Substitutions in a nanobody designed against a bacterial thioredoxin-like fold protein

The starting design is a 117-residue nanobody modelled against a bacterial thioredoxin-like fold domain-containing protein, with its CDR3 lying along a target strand and its CDR2 facing the end of a helix. Every structure and binding outcome described here comes from computation rather than measurement.

Target sequence: MRALVLYHPNSEHSGQVEDYARDFKRFKGKDLELVSLETREGAHLAELYDVVRYPAVLVIGPDGVMQKIWEAPLMPLMDEVNSYVYDYNRDLARAQLLTISPLNS

Starting nanobody, numbered sequentially along the chain: QLQLVESGGGLVQAGGSMRLSCAASGFTDIYSMGWHRQAPGKQRELVAKIRSDVTIYDDSVKGRFTISRDNTKNTVYLQMNSLKVEDTAVYYCAATVRSDNSYTFYWGQGTQVTVSS

The two are predicted to dock like this:
Amino acid sequence: MRALVLYHPNSEHSGQVEDYARDFKRFKGKDLELVSLETREGAHLAELYDVVRYPAVLVIGPDGVMQKIWEAPLMPLMDEVNSYVYDYNRDLARAQLLTISPLNS
Amino acid sequence: QLQLVESGGGLVQAGGSMRLSCAASGFTDIYSMGWHRQAPGKQRELVAKIRSDVTIYDDSVKGRFTISRDNTKNTVYLQMNSLKVEDTAVYYCAATVRSDNSYTFYWGQGTQVTVSS
Repeated sequence: MRALVLYHPNSEHSGQVEDYARDFKRFKGKDLELVSLETREGAHLAELYDVVRYPAVLVIGPDGVMQKIWEAPLMPLMDEVNSYVYDYNRDLARAQLLTISPLNS
Repeated sequence: QLQLVESGGGLVQAGGSMRLSCAASGFTDIYSMGWHRQAPGKQRELVAKIRSDVTIYDDSVKGRFTISRDNTKNTVYLQMNSLKVEDTAVYYCAATVRSDNSYTFYWGQGTQVTVSS
């Protein structure tokens, strides 16, 4: 599972992005990749997924399977982002169990 | 209730053509639809995407593949021409639903495309 933030360093939102990533690591124990839109990779991701508002948070599953994108103006709730940062195989197995067990928290 | 069902895959010789279809059911507000593919041992990669009238293609398929959409049936198509062995993969239909400032991705089960030399 890969969670990242597309953003412009040295911009009005860069401090907010960097603070969010630090707090996410502190409170959720997981790393967010900070990917600059000024790099080839960042520009490619933005074009590929039609991301037009920044900063944007992307969660990419195992094997490159895109799960969720949040765009500006607000950074998403950390609990919401964290809910997508699960083992893909475990989430698939859990989803299969939901078809026979409707009570799920 | 939300389903994406791919069809049209199979075996084809290099230089041949094939058309994939993906029917979406249970969706009320599809933002975009597209095709991704995954070859053995590789990551899933975007092939083509359509949103309204905007189409986006991976460089490896430009000029050979065409994505189109029939809004009356909530169906997207991928016309694949001049197929190459390296196009061999499982092809997955994707649909995105937009909610406020976020996009959620839904995936089909995939259809195998095998290009033989």

In CDR3, Asn101, Tyr103 and Phe105 pair through their backbones with target Glu71, Ile69 and Gln67, respectively. Phe105 also rests against target Tyr49, Met66 and Ile69. In CDR2, Lys49 hydrogen-bonds to the backbone of target Leu48, and Arg51 forms a salt bridge with target Asp50. Framework residues Gln43, Arg44, Leu46 and Trp107 extend the interface over target Leu48, Asp63, Val65 and Met66. This design is the first lead, and each mutant is built on and compared with the current lead.

Introduced together, Tyr103→Leu and Thr104→Asp in CDR3 boost predicted binding. Leu103 keeps the backbone pairing and packing with target Ile69 but gives up the tyrosine's contacts with target Glu71. Asp104 turns a hydrogen bond to target Lys68 into a salt bridge. Elsewhere, binder Tyr31 and Ser32 reach target Asp50 and Gln38 reaches target Asp63, while Phe105 loses its backbone bond. Charge pairing may contribute, although this mutant cannot separate the substitutions. Both are carried forward.

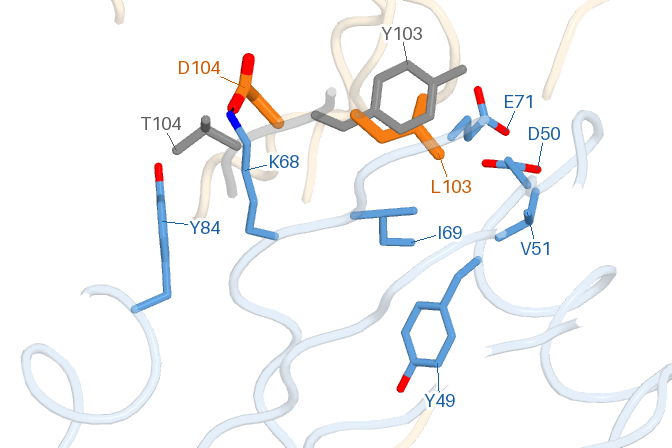
Tyr103→Leu and Thr104→Asp near target Lys68, Ile69 and Glu71, with old side chains gray, new ones orange and target residues blue. Each close-up shows one of several predicted models, with close polar atoms joined by dashes; some don't hold up in repeat predictions, and the text doesn't count them.

Against the current lead, the mutant with Lys49→Arg and Thr96→Asp is predicted to bind far more weakly. In the lead, Lys49 bonds to the backbones of target Glu47 and Leu48 and pairs with target Asp50, whereas Thr96 in CDR3 has no steady contact. The mutant cannot be placed reliably. Arginine may fit the helix end poorly, or the added acid may disturb CDR3.

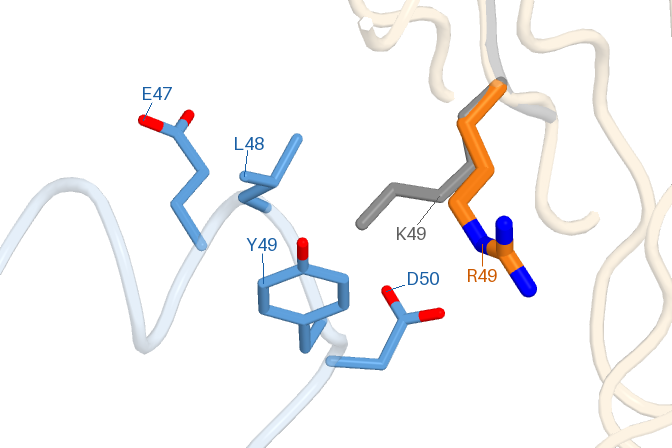
Lys49→Arg laid onto the lead's pose, beside target Glu47, Leu48, Tyr49 and Asp50.

If Lys49→Asn and Leu103→Tyr are made, predicted binding goes down sharply. Asn49 keeps none of the lysine's contacts, and the nanobody shifts, losing hydrogen bonds to target Asp50 and Asp63. Tyr103 regains target Glu71 and bonds to the backbone of target Asp50. A short, neutral amide probably cannot replace the lysine, though the tyrosine may share the cost.

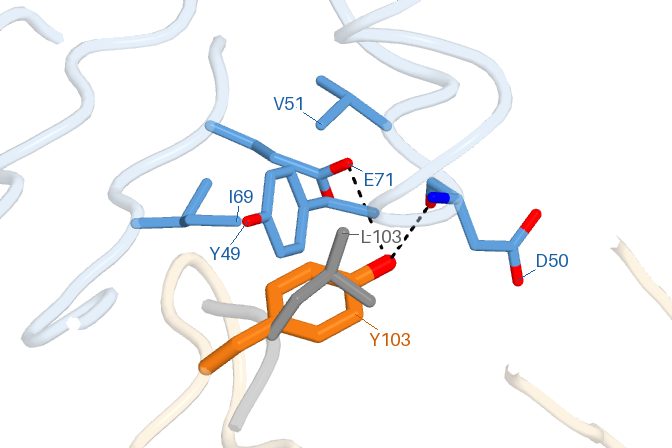
Leu103→Tyr beside target Asp50, Ile69 and Glu71.

In the mutant with Arg51→Tyr and Leu103→Ile, predicted binding is diminished. Tyr51 loses the salt bridge to target Asp50 and finds no steady partner. Ile103 retains the backbone pairing and lies against target Asp50, Ile69 and Glu71. The missing charge is a plausible cause, but neither substitution is tested alone.

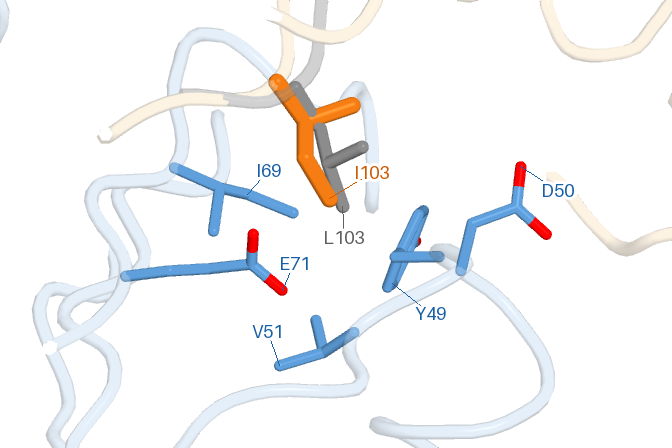
Leu103→Ile beside target Asp50, Ile69 and Glu71.

Once Ile56→Asp is made in CDR2, the nanobody is expected to grip about as tightly as the current lead. A hydrophobic contact with target Glu47 gives way to two neighbouring negative charges, and binder Tyr31 leaves target Asp50. The tolerance suggests a peripheral position where solvent can screen the repulsion. The lead is unchanged.

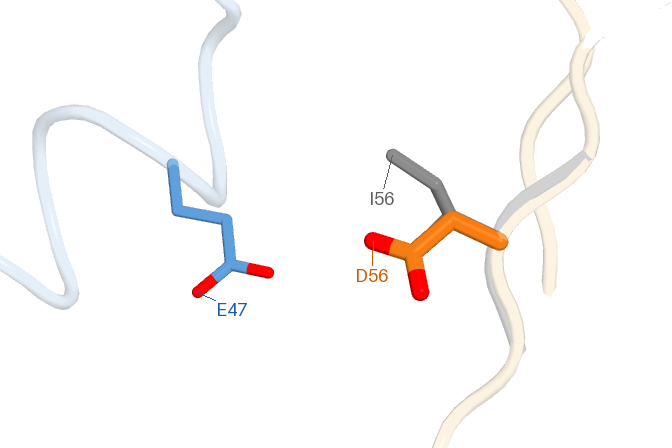
Ile56→Asp near target Glu47, with the lead laid onto the mutant's pose.

Swapped into CDR1 of the current lead, Ser32→Arg leaves predicted binding essentially unaltered. Serine hydrogen-bonds to target Asp50, whereas arginine forms a salt bridge with it, touches target Tyr49 and bonds to the backbone of target Leu48. However, binder Arg51 loses its own bridge to that aspartate and Lys49 stops packing against it, so gains and losses may cancel. The substitution is not kept.

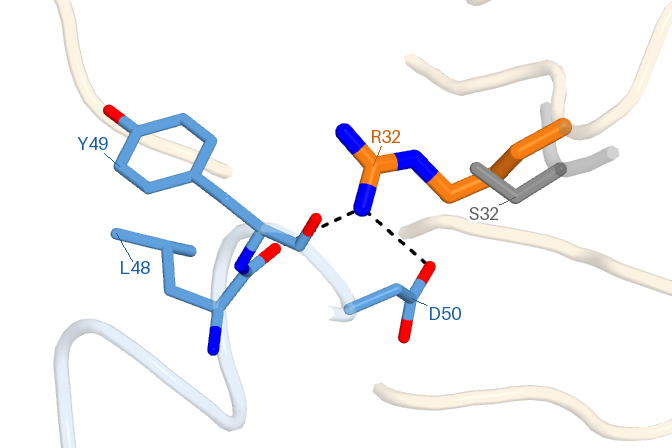
Ser32→Arg beside target Leu48, Tyr49 and Asp50.

Placed in the current lead, Lys49→Gly severely impairs predicted binding. Glycine removes the side chain that engages target Glu47, Leu48 and Asp50, and no dependable binding geometry emerges. This single substitution isolates the importance of Lys49, probably because its ammonium group satisfies both the exposed carbonyls at the helix end and the adjacent acid.

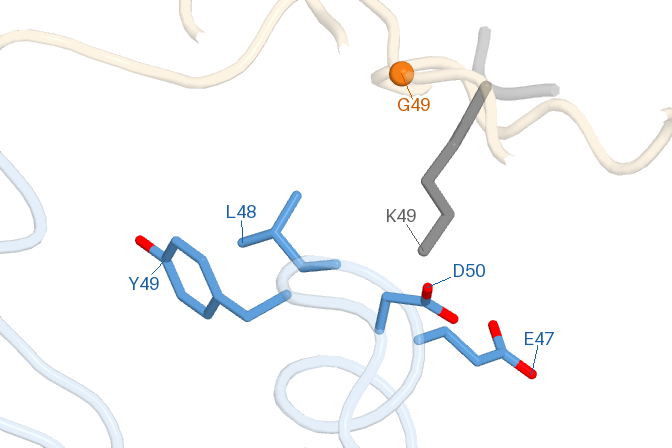
Lys49→Gly with target Glu47, Leu48, Tyr49 and Asp50.

Compared with the current lead, the Ser32→Ile mutant is predicted to bind more tightly. Position 32 exchanges its hydrogen bond to target Asp50 for packing against that residue, while binder Tyr31 loses its contact there. With Lys49 and Arg51 already pairing with the carboxylate, a close nonpolar fit may be worth more than another polar partner. This mutant becomes the lead.

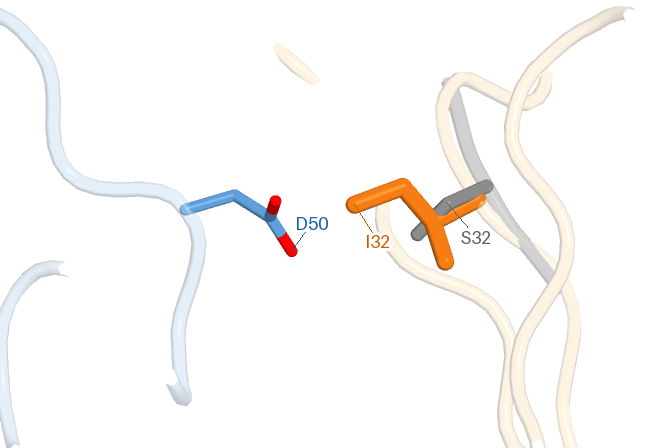
Ser32→Ile near target Asp50, with the earlier design laid onto the mutant's pose.

If Ile32→Lys and Arg98→Tyr are introduced, computed binding falls steeply. Lys32 trades packing for a salt bridge with target Asp50 and a bond to the backbone of target Tyr49. In CDR3, Arg98 links the backbone of target Asp50 to the carboxylate of target Glu71, whereas Tyr98 only grazes target Arg53 and Glu71. Binder Asp100 also loses a bond to target Arg53. Breaking the arginine's link may outweigh the new contacts, though the lysine could also be unfavorable.

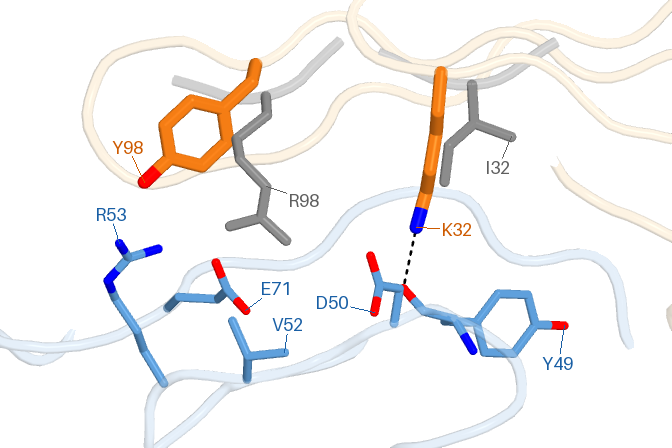
Arg98→Tyr and Ile32→Lys among target Tyr49, Asp50, Arg53 and Glu71.

In the mutant with Ile32→Val and Ile56→Asp, predicted binding is enhanced. Val32 still sits against target Asp50, and binder Tyr31 returns to it. Neither residue at position 56 makes a steady contact here. Because Ile56→Asp alone is neutral in an earlier lead, the smaller valine is the likelier contributor, perhaps by leaving room for Tyr31. Both substitutions pass into the lead.

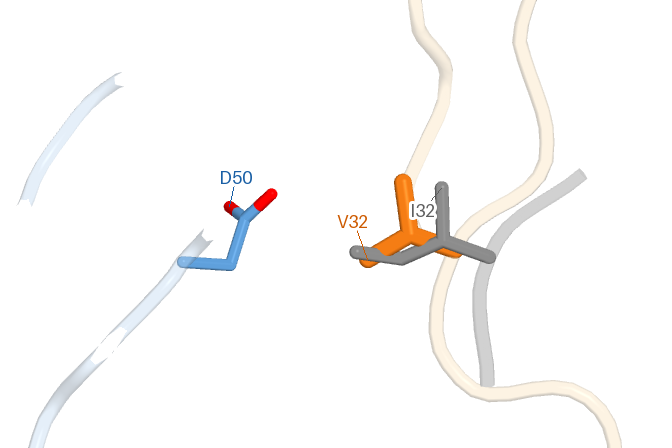
Ile32→Val beside target Asp50.

Once Asp104→Thr is made, the nanobody is expected to hold the target more loosely than the current lead does. The salt bridge to target Lys68 reverts to a hydrogen bond, and binder Tyr31, Val32 and Arg51 lose contacts with target Asp50. New hydrogen bonds from binder Ser102 and Phe105 apparently do not compensate. This reversion isolates a benefit of Asp104, most simply explained by charge pairing.

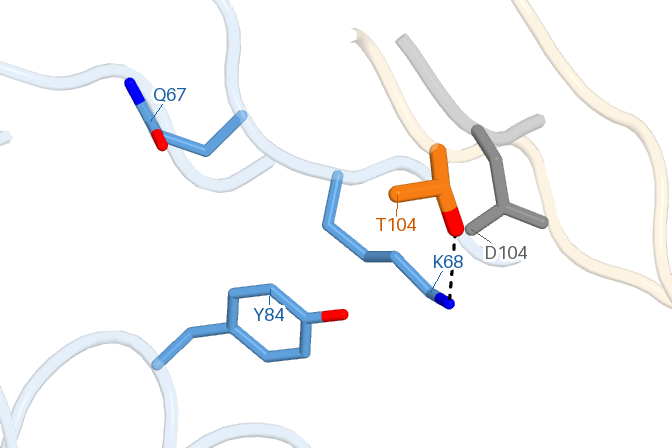
Asp104→Thr near target Gln67, Lys68 and Tyr84.

With Val32→Ser and Asn101→Ser, predicted binding deteriorates relative to the current lead. Ser32 scarcely reaches target Asp50, against which valine packs. Ser101 keeps the backbone bond to target Glu71, and binder Gln43 gains a bond to the backbone of target Gly64. Lost packing at position 32 would agree with the earlier mutants, although an effect of Ser101 is not excluded.

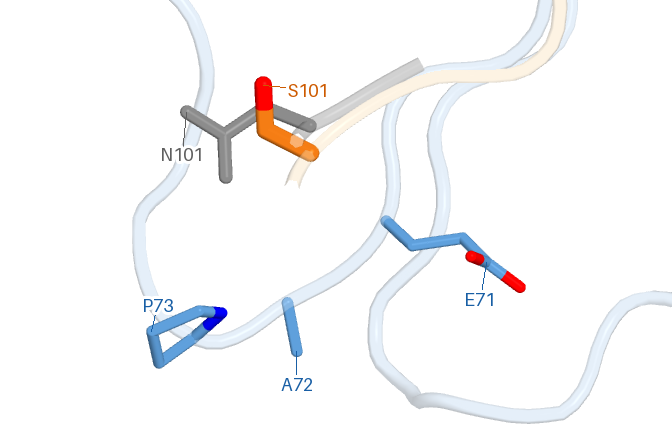
Asn101→Ser beside target Glu71, Ala72 and Pro73.

Swapped into the current lead, Tyr31→Asn and Phe105→Tyr impair predicted binding. Asn31 loses the packing against target Asp50. Tyr105 keeps the ring's contacts with target Tyr49, Met66 and Ile69 and adds a bond to the backbone of that tyrosine. Binder Arg51 loses its salt bridge, and Ser102 and Asp104 lose packing along the target strand. Either the missing CDR1 ring or a hydroxyl in a largely nonpolar site could be responsible.

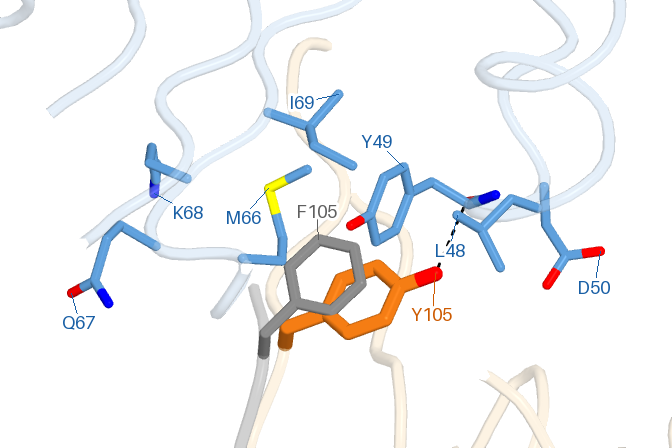
Phe105→Tyr among target Tyr49, Met66 and Ile69.

Relative to the current lead, the Arg98→Gly mutant is predicted to bind far more weakly. The links to target Asp50 and Glu71 vanish, the nanobody moves, and binder Tyr31, Val32 and Gln38 lose their contacts. The arginine appears to brace CDR3 between two parts of the target, and glycine may additionally loosen the loop.

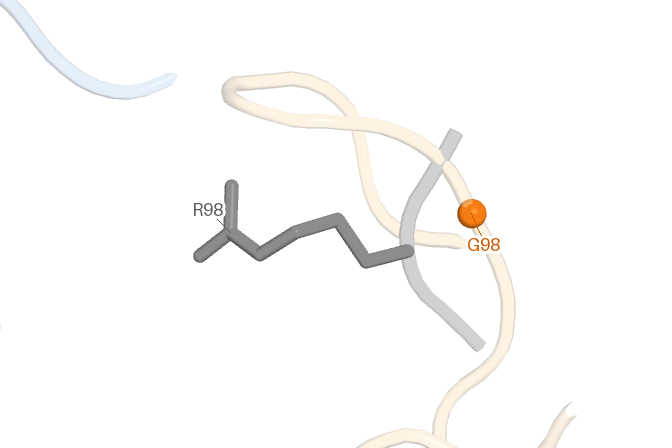
Arg98→Gly with the lead laid onto the mutant's pose, and no target residue near enough to be drawn.

If Arg51→Lys and Asn101→Pro are made, predicted binding drops greatly. In the lead, Arg51 pairs with target Asp50 and Asn101 shares a backbone bond with target Glu71, but the mutant yields no trustworthy complex for comparison. Proline lacks an amide hydrogen and could disrupt the strand pairing, while the shorter lysine might reach the aspartate less well.

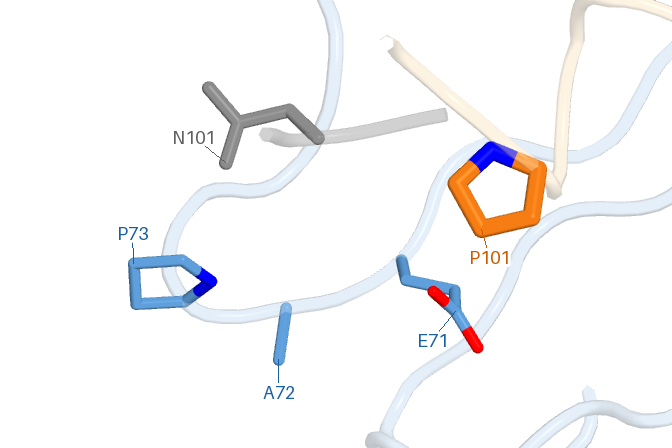
Asn101→Pro laid onto the lead's pose, beside target Glu71, Ala72 and Pro73.

In the mutant with Ser102→Thr and Phe105→Met, modelled binding is greatly diminished. Thr102 stays against target Trp70 and also touches target Lys68. Met105 retains only target Met66, abandoning target Tyr49 and Ile69. A flexible chain probably covers this patch less well than an aromatic ring, though the threonine's share is unresolved.

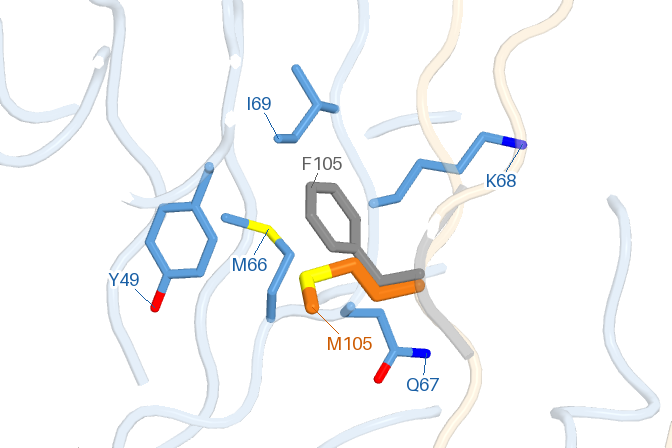
Phe105→Met among target Tyr49, Met66 and Ile69.

Once Lys49→Asn and Ser102→Phe are made, the nanobody is expected to grip much more loosely than the current lead. The substitutions remove the lysine at the target's helix end and put a bulky ring where serine meets target Trp70. The modelled complex is too uncertain for contacts to explain the result. It matches the other replacements of Lys49 and says little about Phe102.

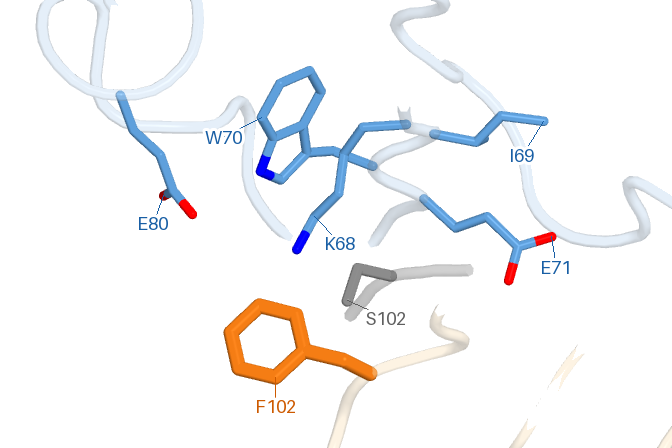
Ser102→Phe laid onto the lead's pose, near target Lys68, Trp70 and Glu80.

The best design overall carries Ser32→Val, Ile56→Asp, Tyr103→Leu and Thr104→Asp. It is predicted to bind far better than the start, with a confidently modelled interface.

Final sequence: QLQLVESGGGLVQAGGSMRLSCAASGFTDIYVMGWHRQAPGKQRELVAKIRSDVTDYDDSVKGRFTISRDNTKNTVYLQMNSLKVEDTAVYYCAATVRSDNSLDFYWGQGTQVTVSS

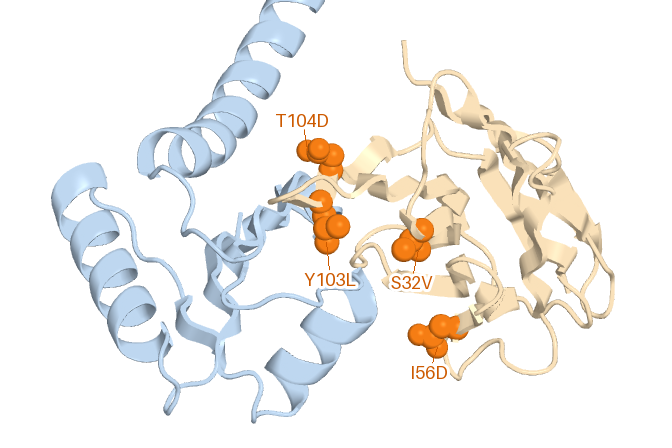
The final complex, with the target pale blue, the nanobody pale orange and side chains that differ from the start as orange spheres.

The predictions favor a binder that surrounds target Asp50 and the preceding helix end with well-placed positive charges. Lys49 caps the helix, Arg51 pairs with the aspartate, and Arg98 ties its backbone to target Glu71. Beside these, they favor a compact nonpolar residue at binder position 32, with Tyr31 retained. Position 56 accepts either isoleucine or aspartate.

Along the target strand, the predictions favor CDR3 backbone pairing at positions 101 and 103, an acid at 104 facing target Lys68, and phenylalanine at 105 spanning target Tyr49, Met66 and Ile69. Leu103 is compatible with this arrangement, though its own contribution is not isolated, and the framework contacts from Gln38, Gln43, Arg44, Leu46 and Trp107 remain untested. The clearest changes to avoid are replacements of Lys49 or Arg98. Paired substitutions also argue, less directly, against replacing Arg51 or Phe105 and against proline at 101, while extra positive charge at 32 brings no predicted gain.